Designing a minibinder for an HTH hxlR-type domain-containing protein

Target sequence: MSKEVMEETTAGENLLCPIRYAIDIVGGKWKLPIICMLAGGLPTRYSSIKRKLTGVTNMMLAQSLKELEAAGLVHREQYNEIPPRVEYTLTEKGKSMIPPLVKLAEWGAAHIREDKTCAAFCERCQSMK

Starting binder, 63 residues: SEFDPAAFAEFQNTPEFRRAHRRQMKVLEDSGDDDGTYIAAFLNVLYILRLFRERERRRRRRQ

The predicted pose of the binder on its target:
């Protein structure tokens, strides 16, 4: 009885966790790559994003952009031209994610140099296992 | 501000960025849509941002 109650309590999967929120909001194969691509601040057409994200399908890209827009990280702007032009940019909320990510990358770089066994880690951290 | 978007846009036009980006796209292209792919995408972005910051440090010390 009490152990089942404890397990049901720990099954509070619906509880908001700030770290879980941050990870989930940018989760998926393409969301962070899109954010990184837009971090330069230049308005970017859908076709340019798709071309640079090799292997992304129209369905996956459209869904990823929709989720980023719904999360308030990306802004979609349509210009009344012939034919119409649609461009994407980061919102202020989206831009605000970049500094924390940079800090995390810098922390890793600083401490990996203290670990002699990880000297090749920077290029090899993209390991293809 | 700690992060300069214009400087990052300049970095995106460098051979260093293009090499790193190409490698990362291959990793994502070769992976599925599971939790491992999510972590790979996360690590790829951190690597790009690290390269950018190292480049910015070198540029600031060009004197």
């Amino acid at each position: 009885m009490s152990k089942e109650v404890m397990e049901e309590t720990t099954a509070g999967e619906n509880l908001l966790c700030p770290i879980r929120y941050a990870i989930d909001i940018v989760g998926g194969k393409w969301k962070l790559p899109i954010i990184c691509m837009l971090a330069g601040g230049l308005p970017t057409r859908y076709s340019s994003i798709k071309r640079k994200l090799t292997g992304v399908t129209n369905m996956m890209l459209a869904q990823s952009l929709k989720e980023l827009e719904a999360a308030g990280l990306v802004h979609r702007e349509q210009y009344n031209e012939i034919p119409p032009r649609v461009e994407y940019t980061l919102t202020e909320k989206g831009k605000s994610m970049i500094p924390p990510l940079v800090k995390l990358a810098e922390w890793g770089a600083a401490h990996i140099r203290e670990d002699k066994t990880c000297a090749a880690f920077c290029e090899r951290c993209q390991s293809m296992k | 501000s700690e992060f300069d978007p214009a400087a990052f846009a300049e970095f995106q036009n460098t051979p260093e960025f293009r090499r790193a980006h190409r490698r990362q796209m291959k990793v994502l292209e070769d992976s599925g849509d599971d939790d491992g792919t999510y972590i790979a995408a996360f690590l790829n972005v951190l690597y790009i941002l690290r390269l950018f910051r190292e480049r910015e440090r070198r540029r600031r010390r060009r004197q």

The binder's third helix lies against the target's Leu32, Pro33 and Cys36 and a hydrophobic patch around Leu101. Its first helix sits by the target's Ala39 and Gly40, and its second by Lys29 and Trp30. Every structure and outcome here is computed from a model of the interface, and none is measured. Mutations are always in the binder, and each candidate is compared with the working design, the best so far.

What happens with Glu2Asp/Leu28Ala? Result: the pair is predicted to destabilize the complex, and no reliable pose emerges. Glu2 only grazes the target's Pro99, whereas Leu28 packs against its Lys29 and Trp30. Losing that hydrophobic bulk is the likelier cause.

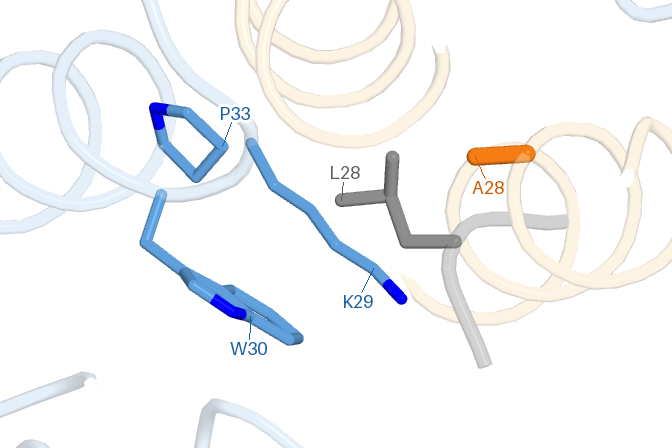
Leu28Ala on the starting pose near target Lys29, Trp30 and Pro33, with the old side chain gray, the new orange and target residues blue. Dashes in these pictures mark polar contacts in a single prediction; a bond that most other predictions lack is treated as absent in the text.

How does Pro5Ala/Ala40Ser fare? Result: it scores about level with the working design. Ala5 keeps little of proline's packing on target Gly40, Ser40 loses a faint touch on target Gln126, and binder Ser31 drops a backbone hydrogen bond. These contacts seem to matter little.

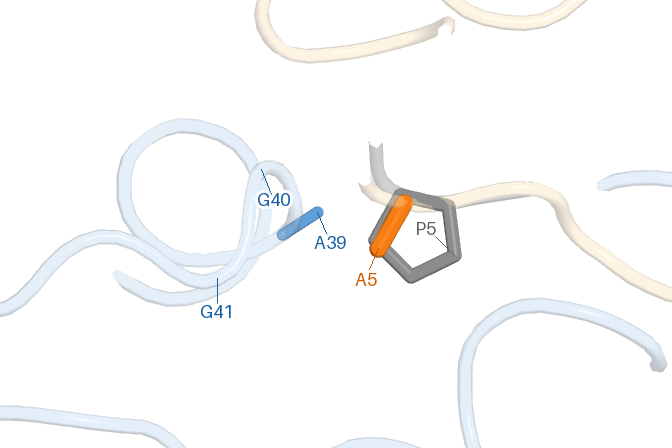
Pro5Ala beside target Ala39, Gly40 and Gly41.

What about Asn44His/Tyr47His? Result: predicted binding is essentially unchanged. His44 gains packing on the target's Pro33, while His47 gives up tyrosine's contacts with its Glu123 and Gln126. Gain and loss may cancel, or both may be small.

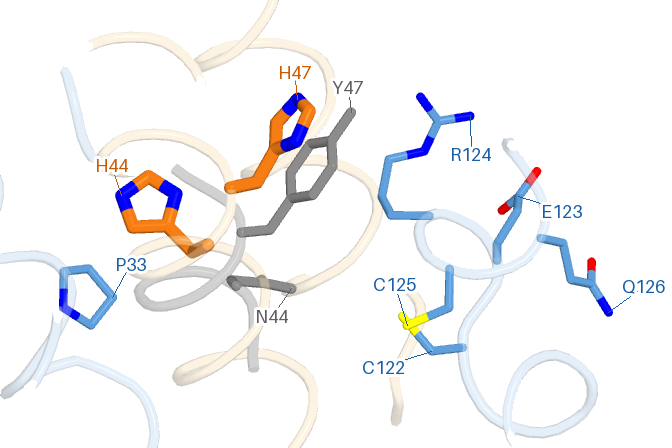
Asn44His and Tyr47His with target Pro33, Glu123 and Gln126.

What does Ala6Val/Phe8Leu/Tyr38Leu do? Result: it is expected to hurt badly, with no dependable pose. Ala6 is marginal, but Phe8 covers target Cys36, Ala39 and Gly40, and Tyr38 lies on target Gly27 and Gly28. Flat rings suit the exposed backbone at glycines, and branched leucine may fit less well.

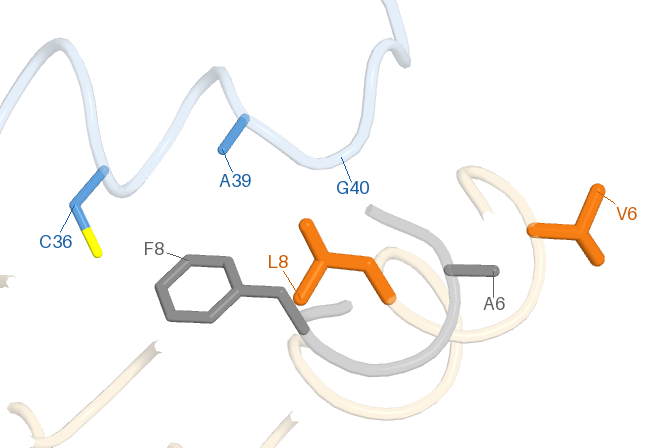
Phe8Leu and Ala6Val near target Cys36, Ala39 and Gly40.

And Phe8His/Ala9Ser/Asp33Val? Result: this is a poorer predicted binder, and its placement is uncertain. Two nonpolar side chains on the target's Gly40 turn polar, and Asp33's salt bridge to target Lys29 is removed. Either kind of change could be responsible.

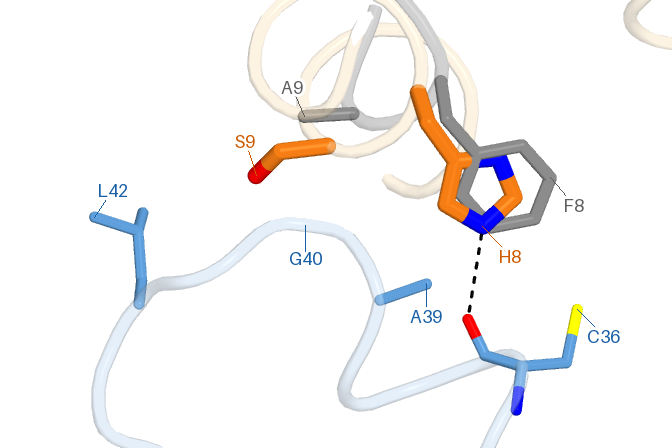
Phe8His and Ala9Ser near target Cys36, Ala39, Gly40 and Leu42.

Where does Asn44His/Arg50Met land? Result: it scores about the same as the working design. His44 again meets target Pro33, and methionine removes a positive charge near target Arg113 but hardly touches the surface. Relief from repulsion may be offset by packing lost at binder Tyr38, Phe42 and Val45, though other contacts form.

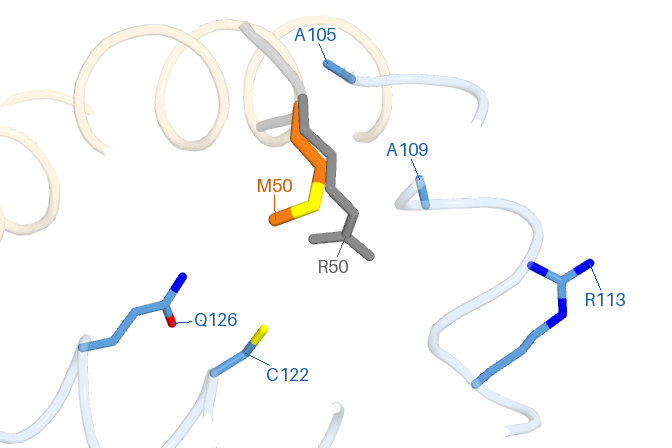
Arg50Met near target Ala105, Arg113 and Gln126.

What follows from Phe8Ala/Leu49Phe? Result: the candidate scores below the working design and has no trustworthy pose. Alanine strips the ring from target Cys36, while phenylalanine adds bulk where Leu49 meets target Leu101 and Val102. One may leave a gap and the other may crowd.

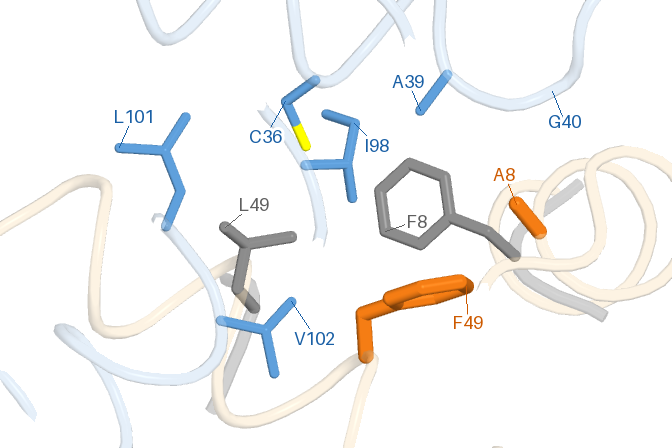
Phe8Ala and Leu49Phe with target Cys36, Ala39, Leu101 and Val102.

How about Phe8Ala/Leu28Arg? Result: a large destabilization is predicted, and the model cannot place the binder reliably. Besides the loss of Phe8's ring, a positive charge replaces the leucine against the target's Lys29 and Trp30. Repulsion from that lysine could explain the steeper fall.

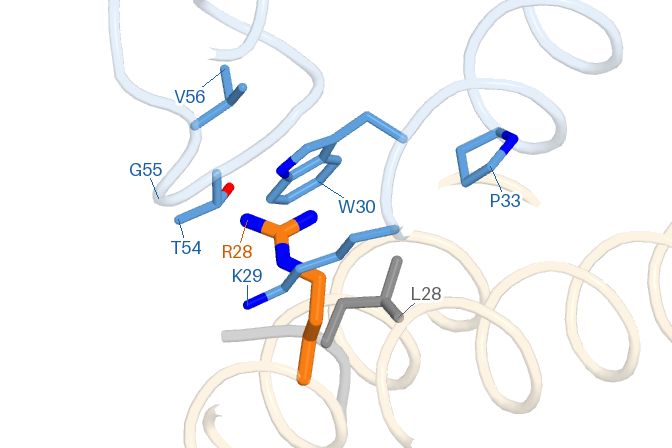
Leu28Arg on the starting pose near target Lys29, Trp30 and Pro33.

What comes of Phe3Val/Ala41Glu? Result: it is a far poorer predicted binder, without a settled pose. Valine has less reach than Phe3, which rests on target Ala39 and Ile98. Glutamate puts a charge where Ala41 fits against target Pro33, and burying it there would probably be costly.

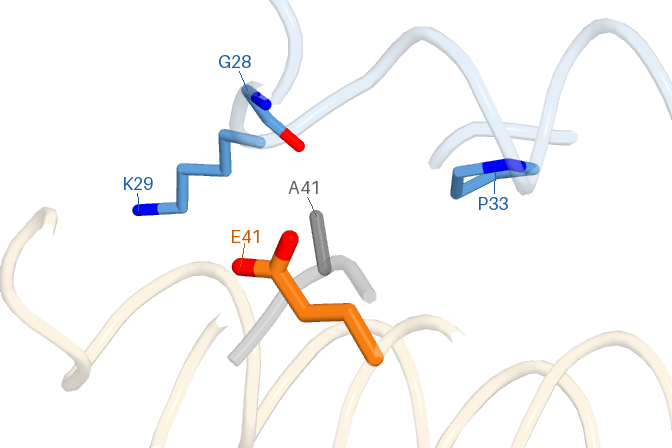
Ala41Glu near target Gly28, Lys29 and Pro33.

What is the effect of Ala41Leu/Arg53Asn? Result: the pair is expected to hurt, and the pose is unresolved. Leucine may be too large for the space by target Pro33. Short, neutral asparagine cannot reproduce Arg53's salt bridge to target Glu106 and may miss Val102 too.

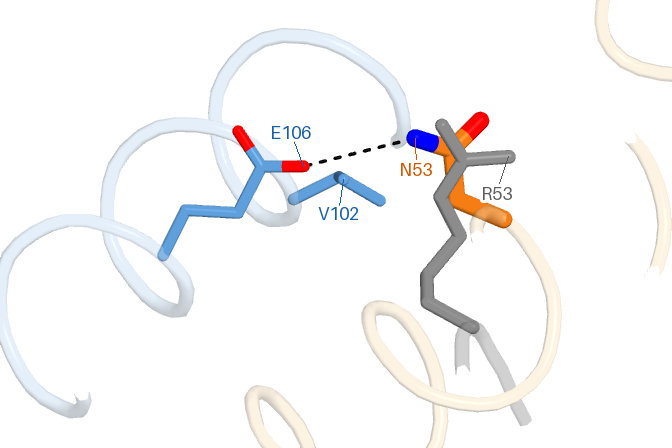
Arg53Asn beside target Val102 and Glu106.

And Gln12Phe/Arg53Tyr? Result: it scores far below the working design, with no convincing pose. Phenylalanine cannot make Gln12's hydrogen bond to the backbone of target Met37, and tyrosine has no charge to pair with target Glu106. The rings apparently do not compensate.

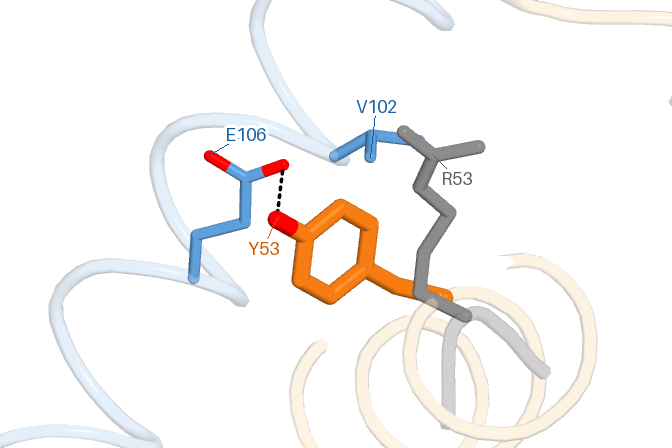
Arg53Tyr beside target Val102 and Glu106.

What happens with Ser31Ala/Thr37Gly/Val45Thr? Result: the trio is predicted to stabilize the complex greatly, and it becomes the working design. Ala31 keeps the backbone hydrogen bond to target Lys29, while Gly37 gives up most of threonine's packing there. Thr45 retains target Cys36 but loses Leu32 and Pro33, and binder Leu28 now reaches that proline. Less bulk may let the binder settle closer, but the contacts do not explain so large a gain or single out one mutation.

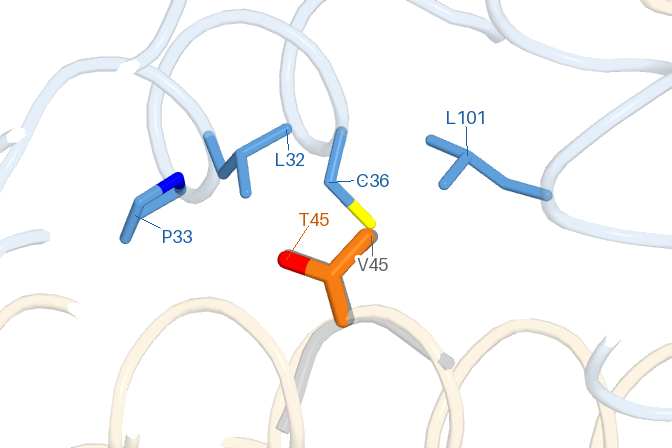
Val45Thr among target Leu32, Pro33, Cys36 and Leu101.

From there, what does Thr45Asn/Arg53Lys do? Result: it is expected to hurt severely, leaving the pose in doubt. Asparagine lacks the methyl group that threonine can offer target Cys36. Lysine keeps the positive charge but may not match arginine's reach and geometry at target Glu106.

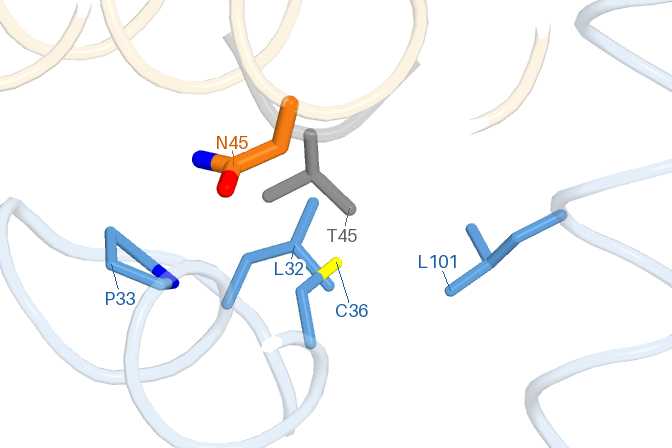
Thr45Asn among target Leu32, Pro33, Cys36 and Leu101.

How does Phe3Trp/Ala9Leu compare? Result: the prediction barely moves, so the working design stays. Trp3 adds a hydrogen bond to the backbone of target Ala39 and spreads onto Lys95 and Pro99. Leu9 touches target Gly40 and Leu42, as alanine does. This edge seems to accept bulk without rewarding it.

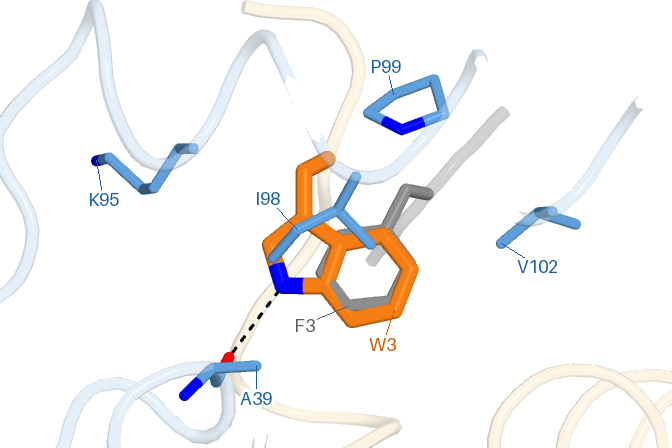
Phe3Trp near target Ala39, Lys95, Ile98 and Pro99, with the old binder laid onto the new pose.

What about Tyr38Glu/Leu46Glu? Result: predicted binding is much poorer, and no pose is credible. In the working design, Tyr38 hydrogen bonds to the backbone of target Ile23 and packs on Gly27, Gly28 and Leu32. Leu46 covers target Leu101, Leu104 and Ala105. These largely nonpolar surfaces probably cannot repay the cost of removing water from carboxylates.

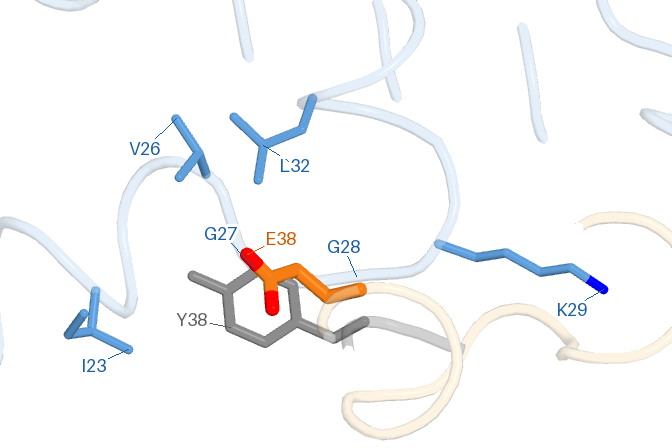
Tyr38Glu on the working design's pose near target Ile23, Gly27, Gly28 and Leu32.

Where does Leu28Met/Ala41Lys stand? Result: it falls far below the working design and cannot be placed with confidence. Both original residues pack on the target's Lys29 and Pro33. Methionine is a fairly mild swap, so suspicion falls on a long, positive lysine crowded beside the target's own.

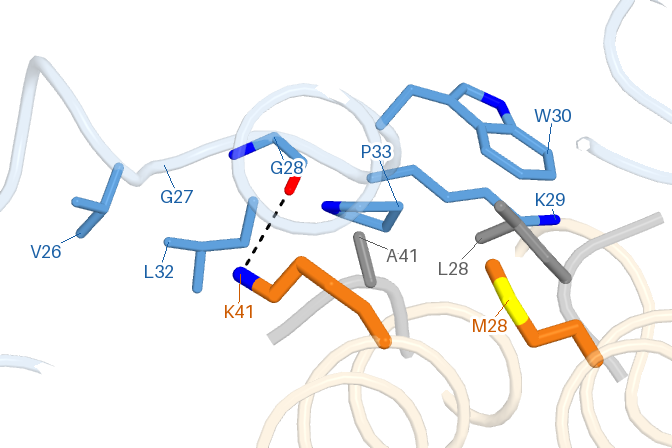
Leu28Met and Ala41Lys near target Lys29, Trp30 and Pro33.

What does Asn44Tyr/Glu54Tyr bring? Result: it is a better predicted binder and takes over as the working design. Neither old side chain holds a steady target contact. Tyr44 now packs on target Pro33 and Cys36, while Tyr54 lies against target Met128 and Lys129 and hydrogen bonds to the methionine's backbone. The rings plausibly extend the interface, though their shares are unknown.

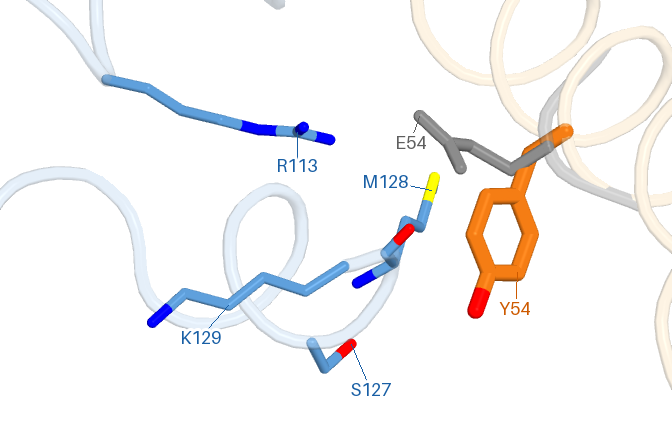
Glu54Tyr near target Arg113, Ser127, Met128 and Lys129.

And Ala20Gly/Ala41Gly/Tyr54Gln? Result: these are predicted to destabilize the complex. Position 20 stays clear of the target, Gly41 only brushes target Lys29 and Pro33, and Gln54 loses the tyrosine's contacts. Binder Tyr38 also loses its hydrogen bond. Thinner packing may be to blame, along with glycine's tendency to loosen helices.

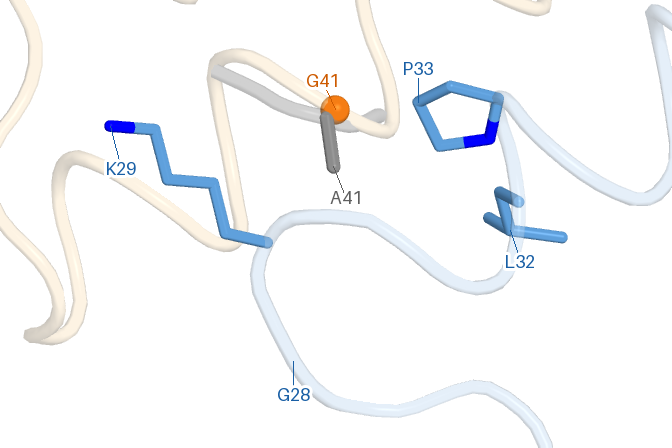
Ala41Gly near target Gly28, Lys29, Leu32 and Pro33.

How does Glu29Tyr/Gly37Ala/Arg53Glu fare? Result: it is expected to hurt a great deal. Tyr29 loses glutamate's backbone hydrogen bond to target Lys29 and its packing on Thr54 and Gly55, while Ala37 gains packing on that lysine. Glu53 still touches target Val102 but faces Glu106 with a like charge. Trading a salt bridge for repulsion is a likely contributor.

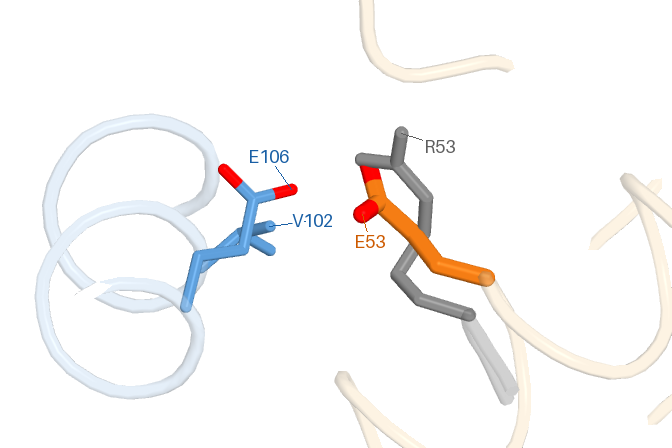
Arg53Glu beside target Val102 and Glu106.

The best design overall carries Ser31Ala/Thr37Gly/Asn44Tyr/Val45Thr/Glu54Tyr. It scores far above the start, and its predicted interface is confident.

Final binder: SEFDPAAFAEFQNTPEFRRAHRRQMKVLEDAGDDDGGYIAAFLYTLYILRLFRYRERRRRRRQ

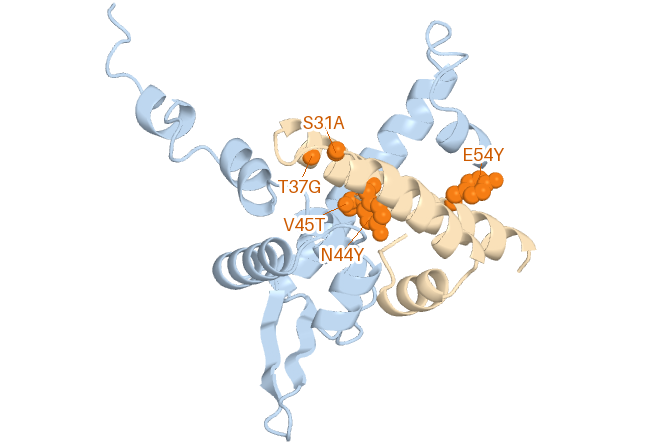
The final complex, with the target pale blue, the binder pale orange and side chains that differ from the start as orange spheres.

So what does this target want? Because mutations always come in groups, each preference is an inference. The predictions favor hydrophobic binder residues on its nonpolar surfaces: Phe8 by target Cys36 and Gly40, Leu28 by Trp30, and Leu46 and Leu49 on the Leu101 patch. They favor Tyr38 across the target's Gly27 and Gly28, and Arg53 paired with its Glu106.

Near the target's Lys29, Pro33 and Cys36, they favor compact side chains: alanine at binder position 41, and Ala31, Gly37 and Thr45 as a set. Tyrosines at binder positions 44 and 54 are favored together, reaching target Pro33 and Met128. Binder positions 3, 5, 9, 47 and 50 appear to tolerate some change.

The predictions argue against charges at binder positions 28, 38, 41 and 46, against enlarging or removing Ala41's methyl group, and against replacing Phe8 or Arg53, even with a similar residue.